Client: The target is an iron complex transport system ATP-binding protein from Lachnospiraceae: MSTEKVCCIKLDNVDVGYGSKAIVQKINIDITKGKITVIIGPNGAGKSTILKSIIRQLKTIKGGIYVQDENEYKKLETIPKNDFAKKVSVMLTNKVSTELMTVKEVIEMGRYPYTGQFGMLKDSDKEIVQQTIRNFELEDLEYMDFNKISDGQKQRVLLARALCQNPEILILDEPTSFLDIKHKISLLQTLRSLAKKRGITIIMTLHEVELAQKISDEVICVKNKSIFKYGKTNEVFSEDTINRLYDINENEIGYDPVFSTVEFSRVTGEPKIMVLSNCGKGIDIYRQLQKEGVPFHAGIVYKNDIDYNLAQKLAVDYIEIAPFEKITDEDVLCAKKKIDKMDKIILLPLTYGDSNAKLKEVVEYAKNKAKKLICVP

The starting design is a 66-residue minibinder: NELEENIEIIVKALLEWVKENDFDGYSPKYLLRFLKKMAKRFLKKGYSVEEAIEKMKKQVEFFLKI

Predicted structure:
Amino acid sequence: MSTEKVCCIKLDNVDVGYGSKAIVQKINIDITKGKITVIIGPNGAGKSTILKSIIRQLKTIKGGIYVQDENEYKKLETIPKNDFAKKVSVMLTNKVSTELMTVKEVIEMGRYPYTGQFGMLKDSDKEIVQQTIRNFELEDLEYMDFNKISDGQKQRVLLARALCQNPEILILDEPTSFLDIKHKISLLQTLRSLAKKRGITIIMTLHEVELAQKISDEVICVKNKSIFKYGKTNEVFSEDTINRLYDINENEIGYDPVFSTVEFSRVTGEPKIMVLSNCGKGIDIYRQLQKEGVPFHAGIVYKNDIDYNLAQKLAVDYIEIAPFEKITDEDVLCAKKKIDKMDKIILLPLTYGDSNAKLKEVVEYAKNKAKKLICVP
Amino acid sequence: NELEENIEIIVKALLEWVKENDFDGYSPKYLLRFLKKMAKRFLKKGYSVEEAIEKMKKQVEFFLKI
Repeated sequence: MSTEKVCCIKLDNVDVGYGSKAIVQKINIDITKGKITVIIGPNGAGKSTILKSIIRQLKTIKGGIYVQDENEYKKLETIPKNDFAKKVSVMLTNKVSTELMTVKEVIEMGRYPYTGQFGMLKDSDKEIVQQTIRNFELEDLEYMDFNKISDGQKQRVLLARALCQNPEILILDEPTSFLDIKHKISLLQTLRSLAKKRGITIIMTLHEVELAQKISDEVICVKNKSIFKYGKTNEVFSEDTINRLYDINENEIGYDPVFSTVEFSRVTGEPKIMVLSNCGKGIDIYRQLQKEGVPFHAGIVYKNDIDYNLAQKLAVDYIEIAPFEKITDEDVLCAKKKIDKMDKIILLPLTYGDSNAKLKEVVEYAKNKAKKLICVP
Repeated sequence: NELEENIEIIVKALLEWVKENDFDGYSPKYLLRFLKKMAKRFLKKGYSVEEAIEKMKKQVEFFLKI
């Protein structure tokens, strides 16, 4: 056996949808065992419909879904219902009704596939439930009414229940919805640990594209009733791919896959303000000018400076210097000519070195000749 | 007694609904124990038979369908 990719689920020429109406067509994807696969795309593209077909809540219209069982792949519908429930666990964000149940009872529900002919939890099931409660640090909550605990605690309990089922495959539909940032990060870090340490295969949808890039091993992009692109995260996440996925126009900034960020669109127009900054000092000013609807010139910026990444997105213009190259007299002259056309120069504390020593000449010119100079501490 | 009669009504309705909807992955005896327990709790909390049935369908769907 190769030590390379092993697939736990295969979708072979699959159409998914409702009745005869296909929502996503000609699906040909493989889900890698023990990895995190995230499905992204516009609202209404069919992300949840794909998940529902994998968990047997919707019949496929065409093709077949195959699940690995030991050393073979079995067609999804041929797997006995109880065996499927032992292999696959689901955590859905919506439509949870748990009234009049304790946290412990909610977690115990994860053992239902194992209750056998007598329908009772065995001592081994009770031990698994208690170990799960300990692993999720839920001892203080275990006898509380589930509906009376916080949303973050509820999410943790539902994940504990899903894992109490002892699945090989965990499927989550928008599990970060309604969570604050702390609980989003905690959930995703827990999922990363489960995939790495326990080898659990995770398939989920995420609303937050930046989190999808950071957490996933592989990504499936859904658009226009089909799979737009799928593969390893670093191969899928490009500015072109994400912008096309969400119909972001070329005049819009779009998604930055290097920093996993978005910015609002550049303010266009003749710049009357120049910002002189380096080493990250310009970032807040660039964003503030953008918020105020003010086009600006970013002055002299090295391509390897933190400021460069945002300047190329938000500034109307700038003087670009190759990494570590010396600023030339011609660069200084160009900057001086631009300063002459500005109504205002915003000067931040600059860091100087051997390569950019001539920036001092630009600063002195601005101090002596600018119509208005604002020094920011 | 009335409580036990209402529990039986609720459980019968839920079992019928589960059969019609072909739920996966449950033990019939486990389901029965769960339904009896929850029906009693909803009725004691003051819910009507109809209200209890609707709430319990959602519980079963979430936890026992998969």

How does it sit?

Consultant: All structures and binding effects here, however plausible, are computed rather than measured. The binder's second helix lays Y30, F34 and M38 across target L100, M101, M109 and Y112, while its K37 and R41 pair with target E105. From the third helix, F63 meets target M101, V106 and M109, and K55 pairs with target E99. The tail rests I66 against target F84, V88 and V90.

Client: How would you characterise the impact of the substitution R41D on the bound state?

Consultant: It is predicted to be greatly destabilised. Binder R41 lies against target L100, hydrogen-bonds to its backbone and forms a salt bridge with target E105. With aspartate, no reliable binding arrangement emerges. It probably cannot replace those bonds, and its negative charge would face another. The start remains the working design.

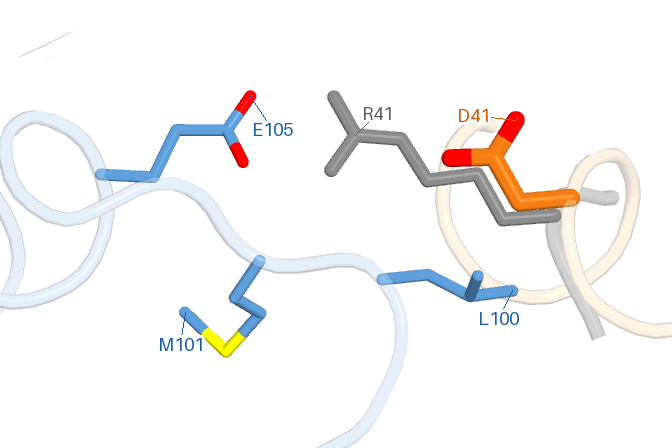
R41D beside target L100, M101 and E105, with the old side chain gray, the new one orange and target residues blue. Throughout, dashed lines are the polar contacts of just the one model drawn; the text counts only contacts that most of the models share.

Client: Would the binder bind better or worse after F23W, Y30L and F34V?

Consultant: Far worse, by prediction, so they are dropped. Loop residue F23 only grazes target K81, but Y30 and F34 cover the patch around target M101, M109 and Y112. The variant cannot be placed with confidence. Losing both rings may be responsible, though this step cannot separate the substitutions.

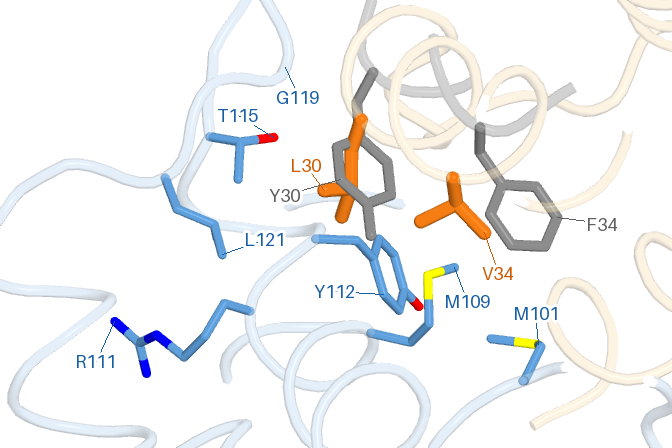
Y30L and F34V near target M101, M109 and Y112.

Client: Is K29T likely to strengthen binding?

Consultant: No, it is predicted to be neutral, and K29 stays. On the second helix, threonine keeps lysine's contact with target F118, adds G119 and hydrogen-bonds to the backbone of Q117. Such a bond may do little more than replace one to water.

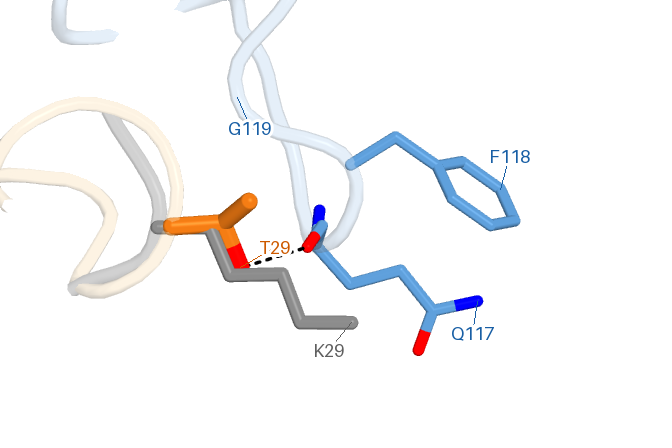
K29T with target Q117, F118 and G119.

Client: What is the impact of F62A on the bound state?

Consultant: It is essentially unaltered in the prediction, so F62 remains. This third-helix ring touches target V96 and L158, whereas alanine reaches only V96. Elsewhere, binder Y26 gains target Y112 and binder Y30 loses target M109. The ring appears dispensable here.

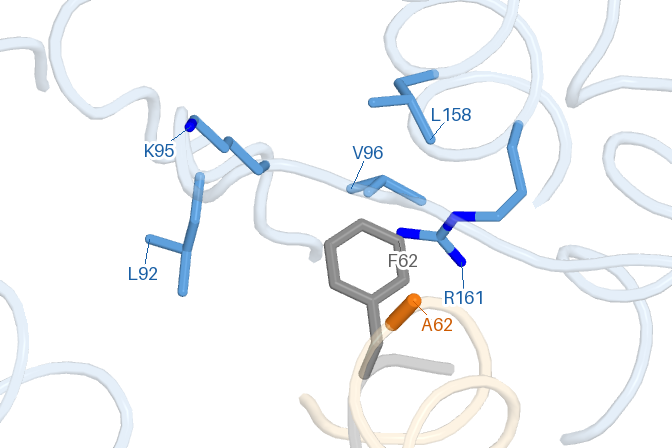
F62A near target V96 and L158.

Client: Would binding be better or worse after Y30F?

Consultant: Better, as modelled, and Y30F enters the working design. Either ring sits against target M109, Y112, T115 and G119, so those contacts don't explain the gain. Perhaps phenylalanine avoids the cost of burying a hydroxyl. Hydrogen bonds also appear from binder G25 to target N82 and binder Y47 to target E99, although the latter accompanies neutral K29T too.

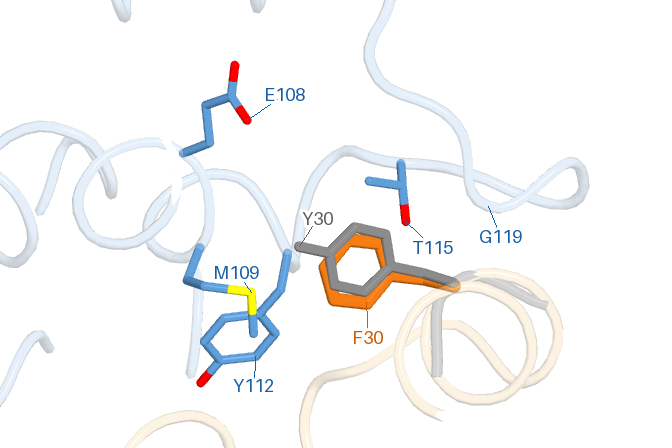
Y30F among target M109, Y112, T115 and G119.

Client: Are K29Q, F30L and K37Y likely to strengthen binding?

Consultant: No, they are expected to weaken it sharply, and none is kept. Q29 still touches target F118, and Y37 hydrogen-bonds to target E105, which K37 only skims in this working design. But L30 loses target M109 and T115. That makes the missing ring a plausible cause, without clearing the other substitutions.

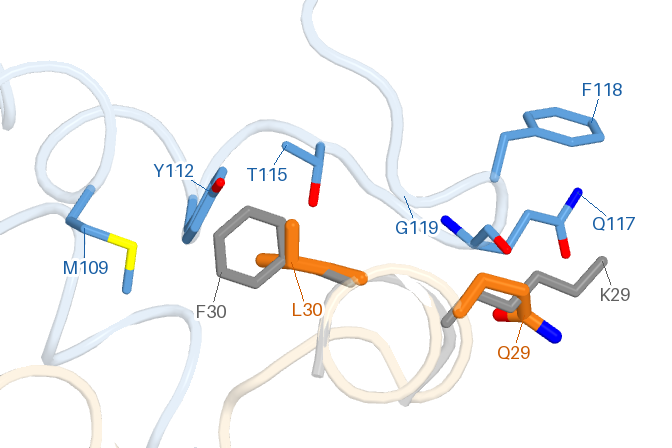
F30L and K29Q near target M109, Y112, T115 and F118.

Client: How does F34L affect the bound state?

Consultant: The modelled complex is strongly destabilised, so F34 stays. Leucine retains target M109 but loses M101, and neighbouring binder M38 comes away from target L100 and M101. The bond to target N82 goes too, while binder Q59 gains some packing. The ring seems to seat this stretch of helix in a way that a smaller hydrophobic group cannot.

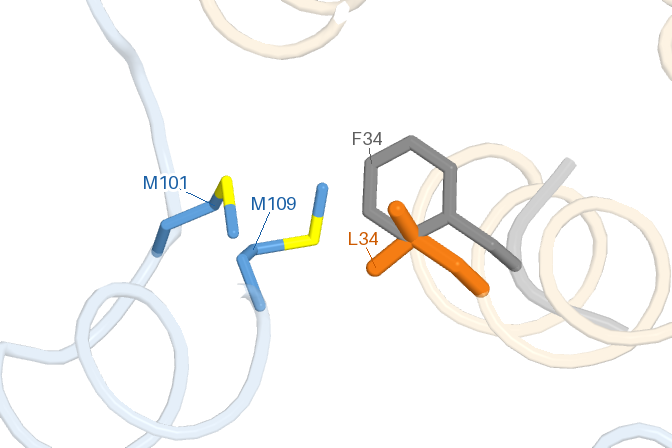
F34L with target M101 and M109.

Client: Would it bind better or worse with L64F, K65P and I66F?

Consultant: Better, the predictions say, and all three join the working design. In the tail, F64 adds target M109 to leucine's contact with Y112. P65 rests on target V90, whereas lysine hardly reaches target Q57. F66 keeps target F84, A85 and V90 and adds I55 and V88. Larger rings may fill these hydrophobic surfaces while proline stiffens the tail, but the credit belongs to the set.

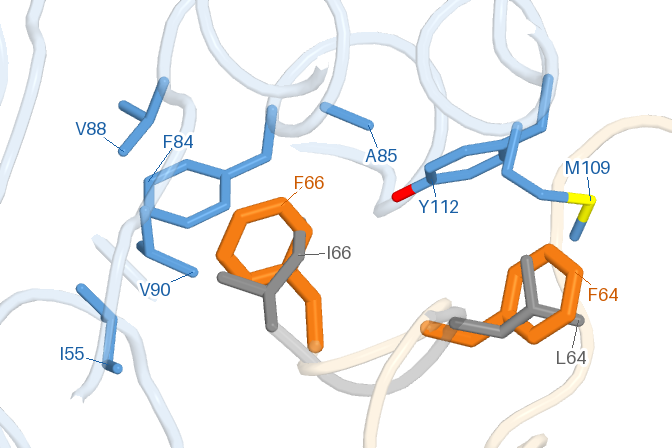
I66F and L64F with target I55, F84, V88, V90, M109 and Y112.

Client: Is S27G likely to tighten binding?

Consultant: No, the computed effect is about neutral, and S27 is retained. This loop serine hydrogen-bonds to the target backbone at G116 and G119, while glycine merely brushes target N82. A new backbone bond from binder P65 to target Q57 may compensate, or the serine's bonds may be worth little.

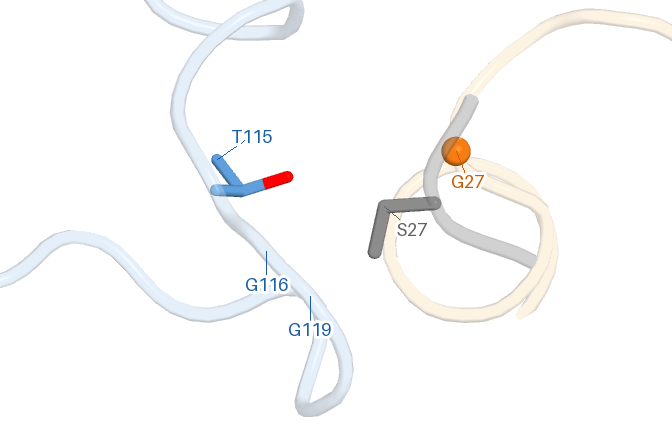
S27G near target T115, G116 and G119.

Client: How would you characterise the bound state after R41M, F62E and F64Y?

Consultant: Severely destabilised in the prediction, with no dependable placement, so the step is discarded. Methionine cannot reproduce R41's salt bridge to target E105. Glutamate brings charge where F62 meets target L158, and tyrosine adds a hydroxyl where F64 meets target M109 and Y112. Any of these could contribute.

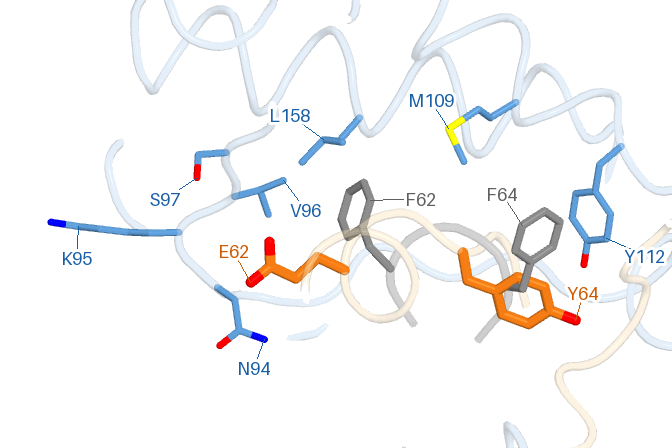
F62E and F64Y near target V96, M109, Y112 and L158.

Client: Would binding be better or worse after F30M, K37Q and F66M?

Consultant: Much worse, as computed, and the working design stands. M30 retains only target Y112, and Q37 gives up the salt bridge K37 now makes with target E105. M66 leaves the hydrophobic cluster around target F84 for Q57, and binder P65 loses target V90. Flexible methionines may be poor replacements for flat rings, though the lost charge could matter too.

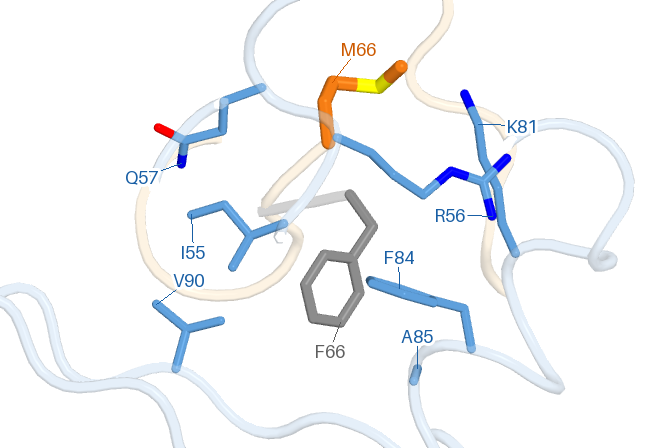
F66M with target I55, Q57, F84 and V90.

Client: Is R33N likely to strengthen binding?

Consultant: No, predicted binding is similar, so R33 stays. From the second helix, arginine touches target M120 and hydrogen-bonds to the backbone of target F118. Asparagine bonds to the adjacent G119 backbone instead, apparently a fair exchange.

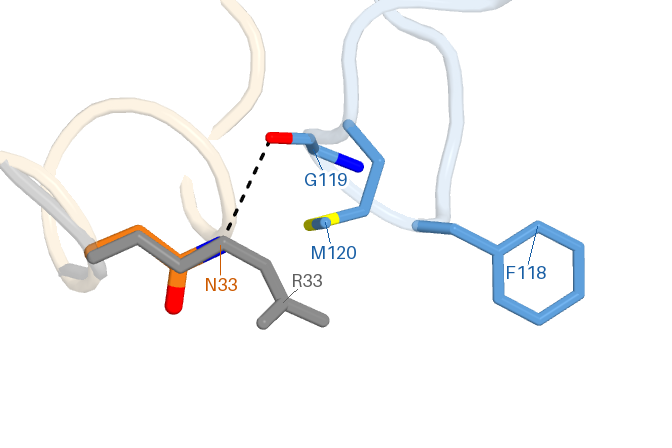
R33N beside target F118, G119 and M120.

Client: What do K55Q, Q59R and F64L do to the bound state?

Consultant: They are predicted to destabilise it greatly and are left out. Q55 loses the salt bridge to target E99, although R59 keeps glutamine's bond to that residue's backbone and adds one to target S97. L64 still touches target M109 and Y112, yet binder F66 loses target V88 and V90, and binder F42 loses target E99. Both the broken charge pair and a loosened tail are possible causes.

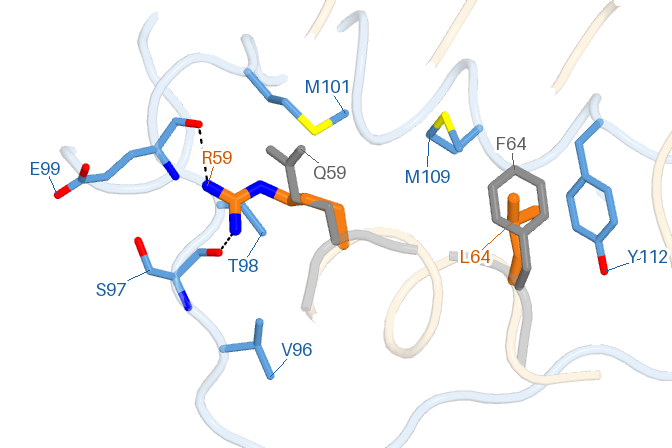
Q59R and F64L near target S97, E99, M109 and Y112.

Client: Would it bind better or worse after Y26L, S27G and K37R?

Consultant: Neither, binding is expected to be similar, so nothing carries forward. In the loop, L26 reaches target Y112, where Y26 has no lasting contact, while G27 forfeits serine's hydrogen bonds. R37 loses the salt bridge to target E105, and binder P65 again bonds to target Q57. The gains and losses may cancel, or each may be small.

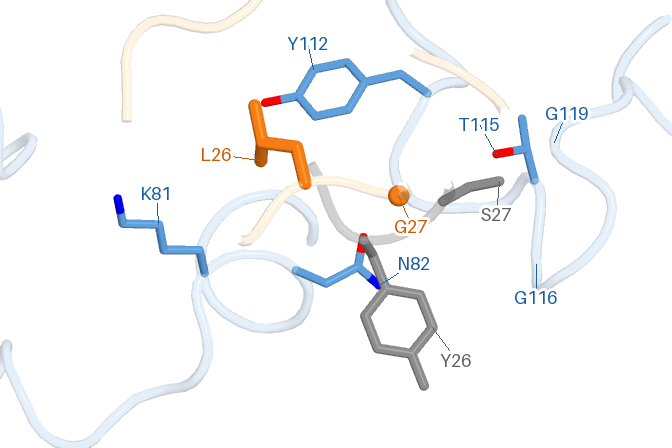
S27G and Y26L near target Y112, G116 and G119.

Client: Are F30L, F34L and F63A likely to strengthen binding?

Consultant: No, they are predicted to weaken it and are not adopted. L30 loses target M109 and T115, and L34 loses target M101 and M109. F63 spans target T98, M101, V106, M109 and R161, of which alanine keeps only M109. New contacts from binder Y26 and Q59 might explain why the drop is smaller than with F34L alone, but that is uncertain.

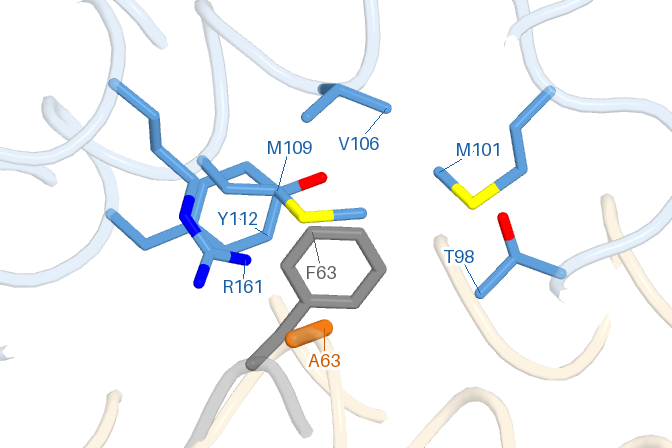
F63A among target T98, M101, V106, M109 and R161.

Client: Which design comes out best overall?

Consultant: The one carrying Y30F, L64F, K65P and I66F, which has a confidently modelled interface and is predicted to bind far better than the start: NELEENIEIIVKALLEWVKENDFDGYSPKFLLRFLKKMAKRFLKKGYSVEEAIEKMKKQVEFFFPF

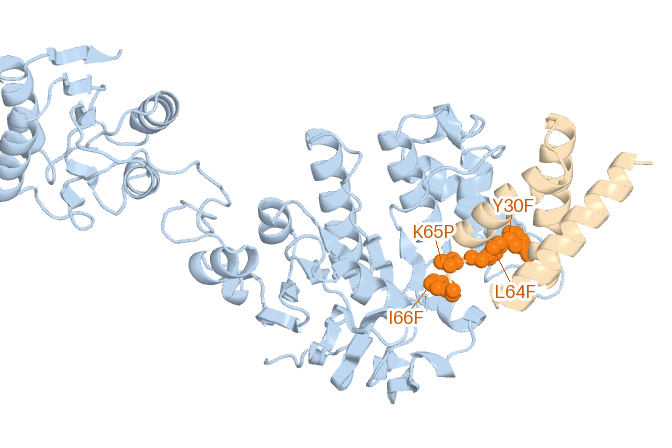
The final complex, with the target pale blue, the binder pale orange and side chains that differ from the start as orange spheres.

Client: What does this target want from a binder?

Consultant: The predictions favor phenylalanines over the hydrophobic surface around target M101, M109 and Y112. The evidence is cleanest at binder position 30, where phenylalanine beats tyrosine, and at 34, where it far outdoes leucine. F63 shares that surface, though its role is never isolated. They also favor the binder tail F64, P65 and F66 as a unit, extending to target I55, F84, V88 and V90.

Among polar contacts, they favor arginine at binder position 41 facing target E105 and, less certainly, lysine at 55 facing target E99. Binder positions 27, 29, 33 and 62 tolerate the single substitutions tried, and extra hydrogen bonds alone promise little. For predicted affinity, avoid an acid at 41, leucine at 34 and, judging from combined steps, trading the rings at 30, 64 or 66 for leucine or methionine.